Substitutions in a nanobody designed against NADPH-dependent 7-cyano-7-deazaguanine reductase

Target, bacterial NADPH-dependent 7-cyano-7-deazaguanine reductase: MLKAEAFPAPEVTEVTLHATEFTSICPRTGQPDFGSVVIRYRPRRRCLESKALKYYLWSFRNEGAFCESLAARIADDIVFAVNPEWVRVEVHQNIRGGIAIVAAAERGKPQR

Starting nanobody, numbered sequentially rather than by an antibody scheme: EVQLVESGGGLVQAGGSLRLSCVASGIDDDDLLLAWYRQPPGNERDWVATIALEFTRYADSVKGRFTVSRDNAKNTLYLQMNSLEPEDTATYYCWDDDHDIWGQGTLVTVSS

Predicted complex (target, then binder):
Amino acid sequence: MLKAEAFPAPEVTEVTLHATEFTSICPRTGQPDFGSVVIRYRPRRRCLESKALKYYLWSFRNEGAFCESLAARIADDIVFAVNPEWVRVEVHQNIRGGIAIVAAAERGKPQR
Amino acid sequence: EVQLVESGGGLVQAGGSLRLSCVASGIDDDDLLLAWYRQPPGNERDWVATIALEFTRYADSVKGRFTVSRDNAKNTLYLQMNSLEPEDTATYYCWDDDHDIWGQGTLVTVSS
């Protein structure tokens, strides 16, 4: 989906995609986890298409996984979908029990 | 002007090994997304393995038996195939996802 819908990158330095409604399942409790996903990347030849990204992220709504694992999986899927120069994915999990989690995964060359 | 040329195919007995090579010419980019596909006789092309940045992915049917790698100094993509099975018989193609270019293929025949 992400790969099939990707489009040729224009001359942009960086793209930021902020998905403000992200849902998954806590693997410990089986209860929904709510949060957001922030994706920043420097395109090489292809960009992520936003509708495809929406459907891709929605596919996790019933996925039992830690946000740390989700950040890594999303980053890897983006690498294989659009081959960016670099990508950073943050999964933000809303506060539970006084703790909020932000898990980040980076692939490619360091951000400057 | 960009060309991919596969080599290393041949006849091998089940349980044997082969290493396929794919030489890219007319490409100066070290960070290409490159993949191996295979087409069994009378069937469609199936994905085998992909390399992007420093990361690799494999089809379930070859995981643990095949290894994709590359040598950017030689612009060469490799597929090391171990523990070959008759079901691995196919024409193997390399693919440059960034330019949407296929090689001509190299035939691998695994006899029982």
């Amino acid at each position: 989906m992400l790969k099939a819908e990707a489009f040729p990158a224009p001359e942009v330095t960086e793209v930021t995609l902020h998905a403000t409604e992200f849902t998954s399942i806590c693997p410990r409790t089986g209860q929904p986890d709510f949060g957001s996903v922030v994706i920043r990347y420097r395109p090489r030849r292809r960009c992520l298409e936003s509708k495809a990204l929406k459907y891709y992220l929605w596919s996790f709504r019933n996925e039992g996984a830690f946000c740390e694992s989700l950040a890594a999986r999303i980053a890897d899927d983006i690498v294989f979908a659009v081959n960016p120069e670099w990508v950073r994915v943050e999964v933000h999990q809303n506060i539970r029990g006084g703790i909020a989690i932000v898990a980040a995964a980076e692939r490619g060359k360091p951000q400057r | 002007e960009v060309q991919l040329v596969e080599s290393g195919g041949g006849l091998v007995q089940a349980g044997g090994s082969l290493r396929l090579s794919c030489v890219a010419s007319g490409i100066d980019d070290d960070d290409l997304l490159l993949a191996w596909y295979r087409q069994p006789p009378g069937n469609e092309r199936d994905w085998v393995a992909t390399i992007a940045l420093e990361f690799t992915r494999y089809a379930d049917s070859v995981k643990g038996r095949f290894t994709v790698s590359r040598d950017n100094a030689k612009n060469t993509l490799y597929l090391q195939m171990n523990s070959l099975e008759p079901e691995d018989t196919a024409t193997y193609y390399c693919w440059d996802d960034d330019h949407d270019i296929w090689g001509q293929g190299t035939l691998v025949t695994v006899s029982s």

All structures and changes in binding reported here were computed, and none was measured.

Round 1. The nanobody substitutions D31E in CDR1 and L53I and F55W in CDR2 were predicted to impair binding severely. In the parent sequence, D31 formed a salt bridge with target R44 and a backbone hydrogen bond with target N83. L53 lay against target V79 and R107, and F55 against target F80 and R107. Each replacement kept the chemical class but changed length, branching or bulk. The variant could not be placed reliably on the target, so the cause was unresolved.

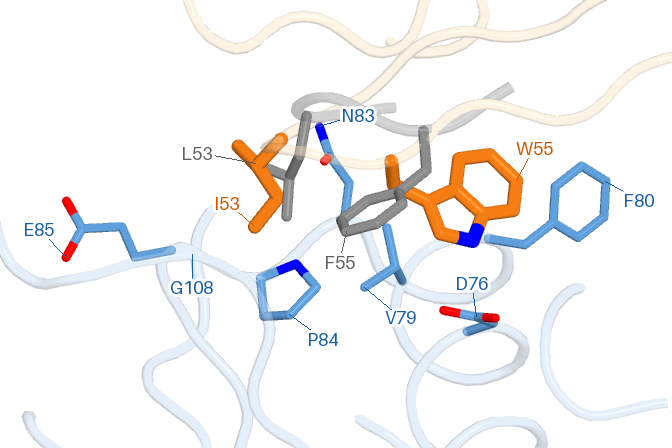
Nanobody L53I and F55W near target V79, F80 and N83, with old side chains in gray, new ones in orange and target residues in blue. Here and below, any dashes link polar atoms that lie close in one sampled model; a bond that most other predictions lack is treated as absent in the text.

Round 2. With D29Q, T50I and L53P, the design ranked far lower and had no dependable pose. Glutamine removed the charge that had paired D29 with target R45. Isoleucine enlarged position 50, which rested on target F80, and proline replaced leucine's reach toward target V79 and R107 with a backbone constraint. Any of these could have contributed.

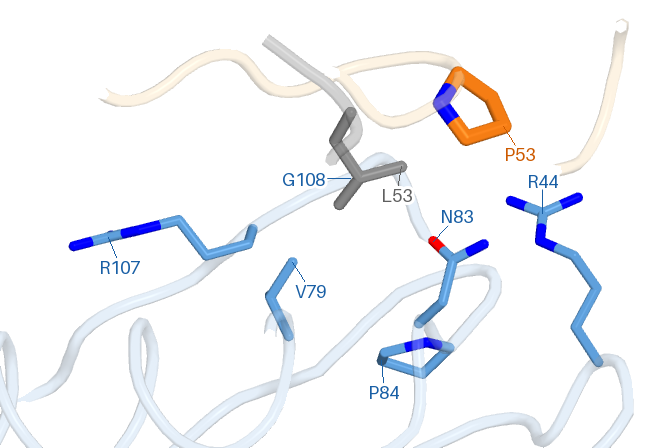
L53P with target V79, R107 and G108.

Round 3. L53V with F55Y was expected to hurt greatly. Both CDR2 residues had covered the patch formed by V79 and F80 in a target helix and R107 in a strand. Valine shortened one side chain and tyrosine added a hydroxyl to the other, perhaps weakening this nonpolar cover, although the binding mode was too uncertain to confirm it.

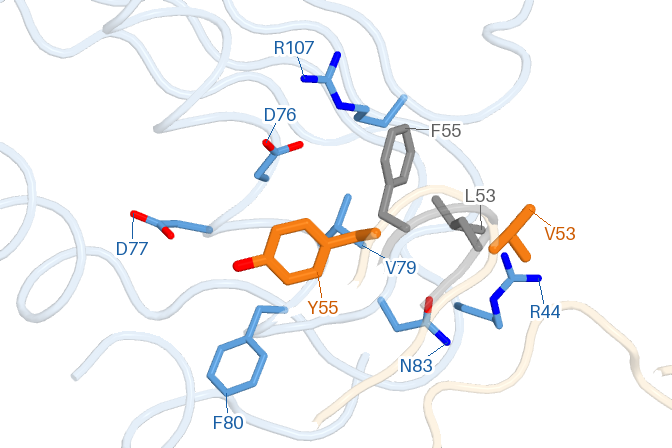
L53V and F55Y with target V79, F80 and R107.

Round 4. Combining L53A with D97G and D98P in CDR3 was predicted to be very harmful. D97 had formed a salt bridge with target K3, while D98 touched target R45 and hydrogen-bonded to target N83. The substitutions removed both carboxylates and most of the side chain at 53, and no credible pose emerged. The starting design remained the parent sequence.

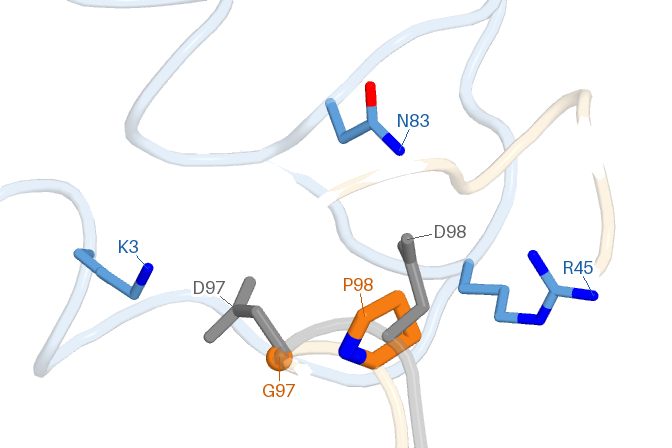
D97G and D98P, overlaid on the parent's pose, with target K3, R45 and N83.

Round 5. L53F with D98N was predicted to improve binding. F53 kept leucine's contacts with target V79 and R107 and also reached target G108, suggesting that a broad ring suited this surface. The neutral N98 retained the hydrogen bond to target N83 but lay against target R44 instead of R45.

The pose shifted as well. Nanobody L33 moved from target F80 to V79, W47 replaced A52 among the residues touching target F80, F55 reached target D76, and D31 lost its backbone hydrogen bond. Neither substitution could be credited alone, and both entered the parent sequence.

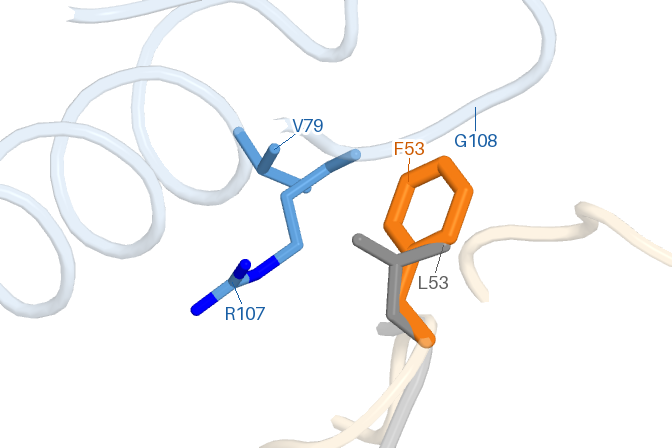
L53F with target V79, R107 and G108, the parent overlaid on the variant's pose.

Round 6. The pair L33I and D100E was far inferior by the score. In the parent sequence, L33 of CDR1 lay against target V79 and N83, and D100 of CDR3 contacted target R45 and formed a salt bridge with it. Hydrophobicity and charge were conserved, so a change in shape or reach may have mattered, but no trustworthy pose was available to show how.

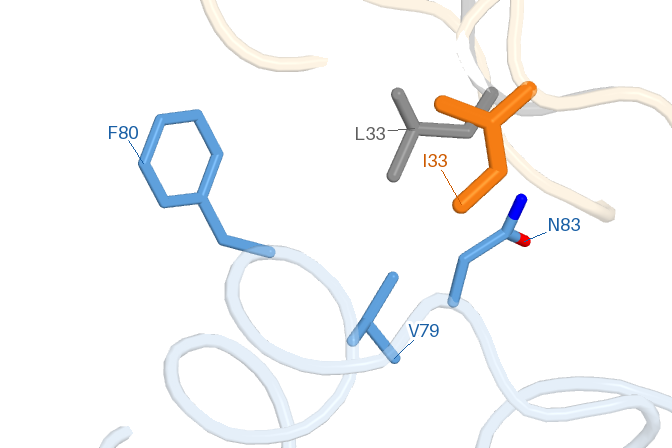
L33I with target V79, F80 and N83.

Round 7. F53L together with D97G was predicted to impair binding greatly and left the placement uncertain. In the parent's shifted pose, D97 formed salt bridges with target R45 and R46, a backbone hydrogen bond with R45 and a hydrogen bond with target N83. Glycine could supply no charge to this basic loop. Its effect could not be separated from losing the ring that lay across target V79, R107 and G108.

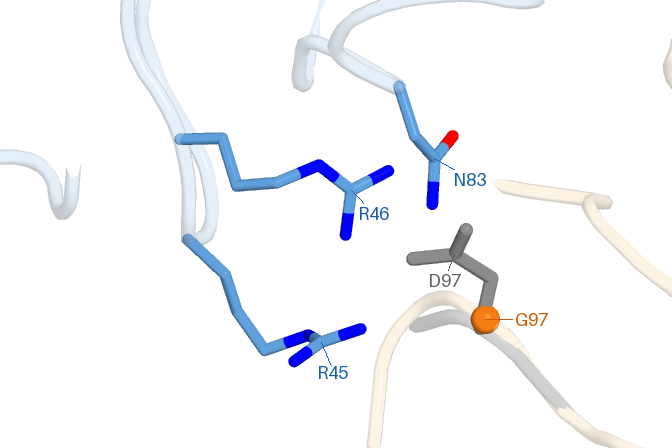
D97G, overlaid on the parent's pose, with target R45, R46 and N83.

Round 8. T50N and D100Q were expected to hurt considerably, and the variant had no reliable pose. Asparagine lacks threonine's methyl group and was plausibly a poorer partner for the ring of target F80. Glutamine removed the charge with which D100 had engaged target R45.

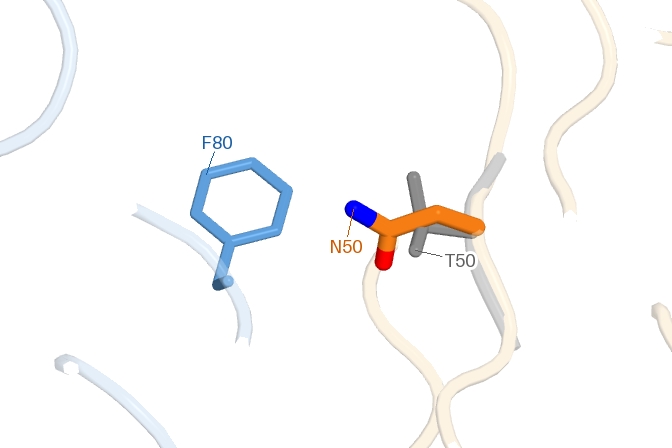
T50N, overlaid on the parent's pose, with target F80.

Round 9. A variant carrying L33I and F53L ranked far below the parent sequence, again without a convincing placement. It reshaped the side chain against target V79 and N83 and removed the ring against target V79, R107 and G108. Each substitution had now fared poorly with two different partners, which cast suspicion on both without isolating either.

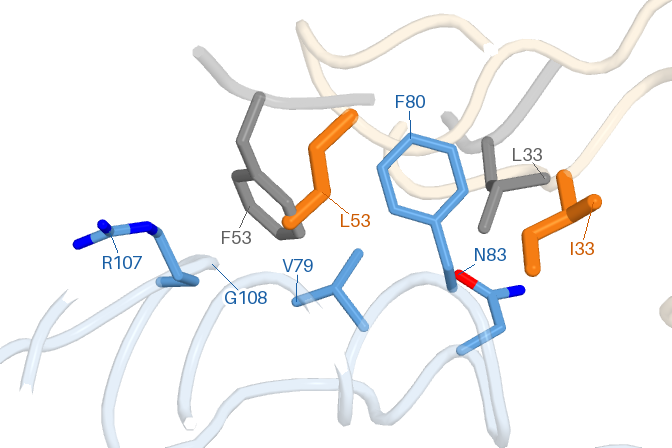
L33I and F53L with target V79, N83, R107 and G108.

Round 10. N98D with D100W was predicted to be strongly harmful. The restored D98 formed a salt bridge with target R44 and a backbone hydrogen bond with target R45, and it kept the hydrogen bond to target N83. W100 lay against target R46, giving up the salt bridge to R45. The pose moved, and among other rearrangements nanobody F53 left target R107 and W47 left target F80. Adding an acid at 98 evidently did not make up for the other changes.

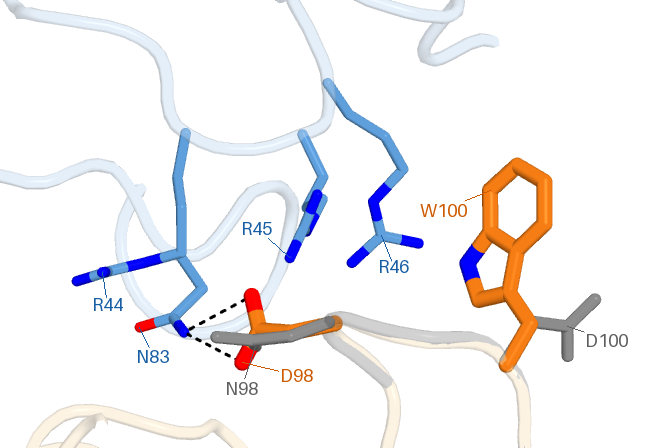
N98D and D100W with target R44, R45, R46 and N83, the parent overlaid on the variant's pose.

Round 11. D30E and F55L ranked higher than the parent sequence. Neither residue at position 30 touched the target consistently. L55 kept phenylalanine's contacts with target D76, V79 and F80, so an aromatic ring appeared unnecessary against this helix. Nanobody D29 gained a salt bridge to target R44, while L33 left target V79, W47 left target F80 and N98 lost its hydrogen bond to target N83. These mixed changes did not clearly explain the gain. Both substitutions were carried forward.

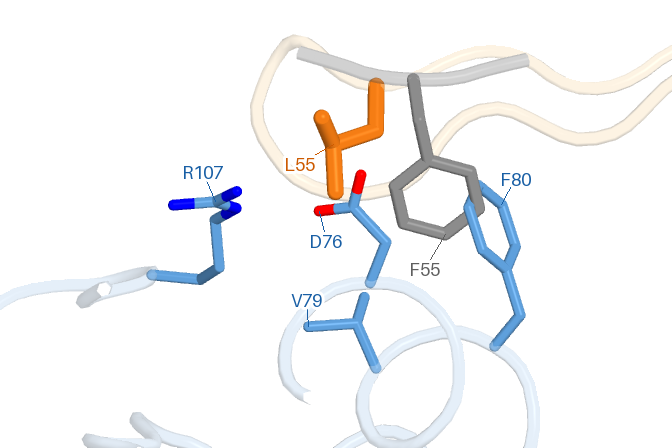
F55L with target D76, V79 and F80.

Round 12. For D29Y, L55M and R57N, a large impairment of binding was predicted. M55 kept leucine's contacts and added target R107, and nanobody A52 reached target F80. However, Y29 lost the salt bridge to target R44, and N57 in CDR2 stayed against target F80 but lost arginine's salt bridge to target D77. The lost charge pairing probably outweighed the extra packing.

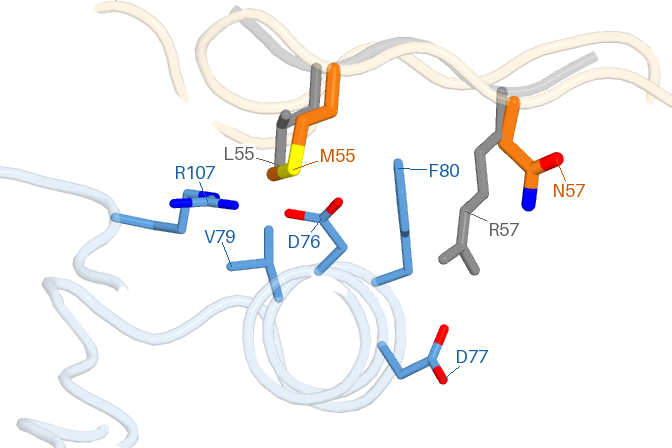
L55M and R57N with target D76, D77, V79, F80 and R107.

Round 13. L33T plus N98M was inferior by the score. T33 stayed against target N83 and added a hydrogen bond to it, while M98 preserved asparagine's packing on target R44 and backbone hydrogen bond to target R45. Neighbouring nanobody D97, however, lost its own backbone hydrogen bond to R45 and its packing against N83. This loosening of CDR3 may have cost more than the new bond supplied.

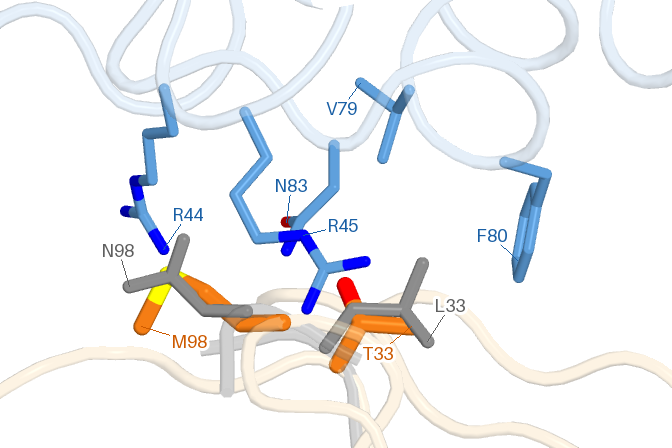
L33T and N98M with target R44, R45 and N83.

Round 14. L33V and R57V were expected to hurt substantially. V33 still touched target N83 and V57 still touched target F80, but the salt bridge to target D77 was gone. Nanobody W47 regained target F80 and N98 formed hydrogen bonds to target R44 and N83, yet these did not compensate. Together with round 12, this suggested that position 57 needed its positive charge, although it was never changed alone.

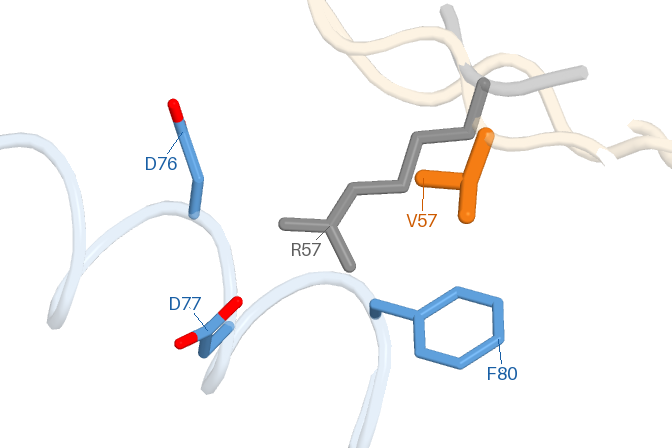
R57V with target D76, D77 and F80.

Round 15. The CDR1 substitutions D29I, L32H and L34M were predicted to be helpful and were adopted into the parent sequence. None of the new residues made a persistent target contact. D29's salt bridge to target R44 was lost, as was L32's marginal contact with that residue, while nanobody N98 recovered its hydrogen bond to target N83. The contacts explained little, and an indirect effect on loop shape was possible. The acid at 29 was dispensable here, which pointed further toward R57N as the liability in round 12.

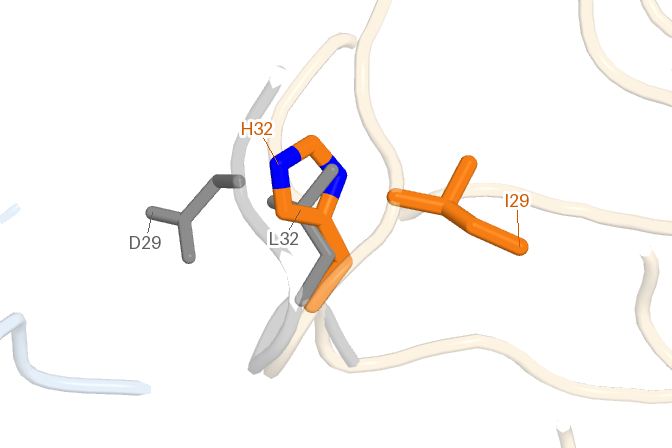
D29I and L32H, the parent overlaid on the variant's pose, with no target residue near enough to be drawn.

Round 16. With L33W in CDR1 and A52W in CDR2, the design ranked lower. W33 extended beyond target N83 to V79 and F80 and hydrogen-bonded to the V79 backbone. W52 lay against target V79, F80 and R107, where alanine had only grazed V79 and F80. Nanobody F53 meanwhile lost target V79, R107 and G108, suggesting that the tryptophans displaced a better-fitting residue.

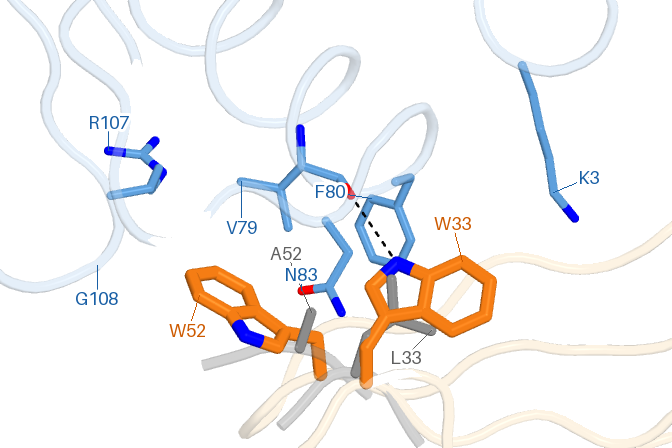
L33W and A52W with target V79, F80, N83 and R107.

The best design was that of round 15, carrying D29I, D30E, L32H, L34M, L53F, F55L and D98N. It ranked far higher than the starting nanobody and had a confidently predicted interface.

Final sequence: EVQLVESGGGLVQAGGSLRLSCVASGIDIEDHLMAWYRQPPGNERDWVATIAFELTRYADSVKGRFTVSRDNAKNTLYLQMNSLEPEDTATYYCWDDNHDIWGQGTLVTVSS

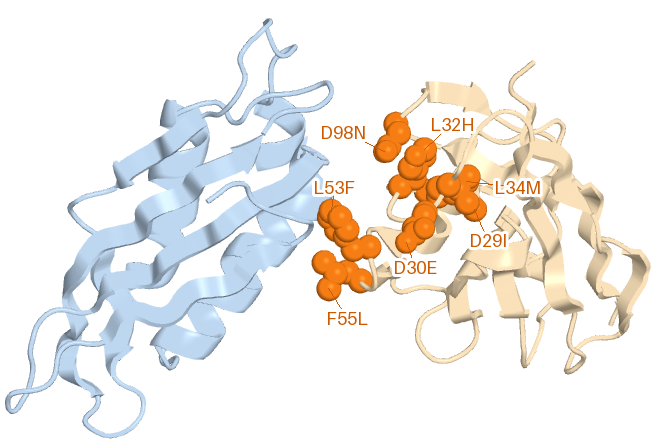
The final complex, with the target in pale blue, the nanobody in pale orange and side chains that differ from the start as orange spheres.

The predictions favored a binder that covered the target's nonpolar patch with CDR2 and met its basic loop with CDR3, although every preference was inferred from combined substitutions. In CDR2, they favored an aromatic F53 across target V79, R107 and G108, an aliphatic L55 against target D76, V79 and F80, and a compact T50 against F80. A long, positive R57 both lay on target F80 and paired with target D77.

In CDR3, they favored an acidic D97 between target R45 and R46, a neutral, polar N98 against target R44 and hydrogen-bonded to N83, and a short, acidic D100 beside R45. In CDR1, L33 against target N83 was preferred, since variants with isoleucine, valine, threonine or tryptophan there all ranked lower. The predictions argued against removing the charges at nanobody positions 57, 97 and 100, shrinking position 53, or crowding it with tryptophans at 33 and 52. Added contacts were not favored when they came at the expense of these central ones.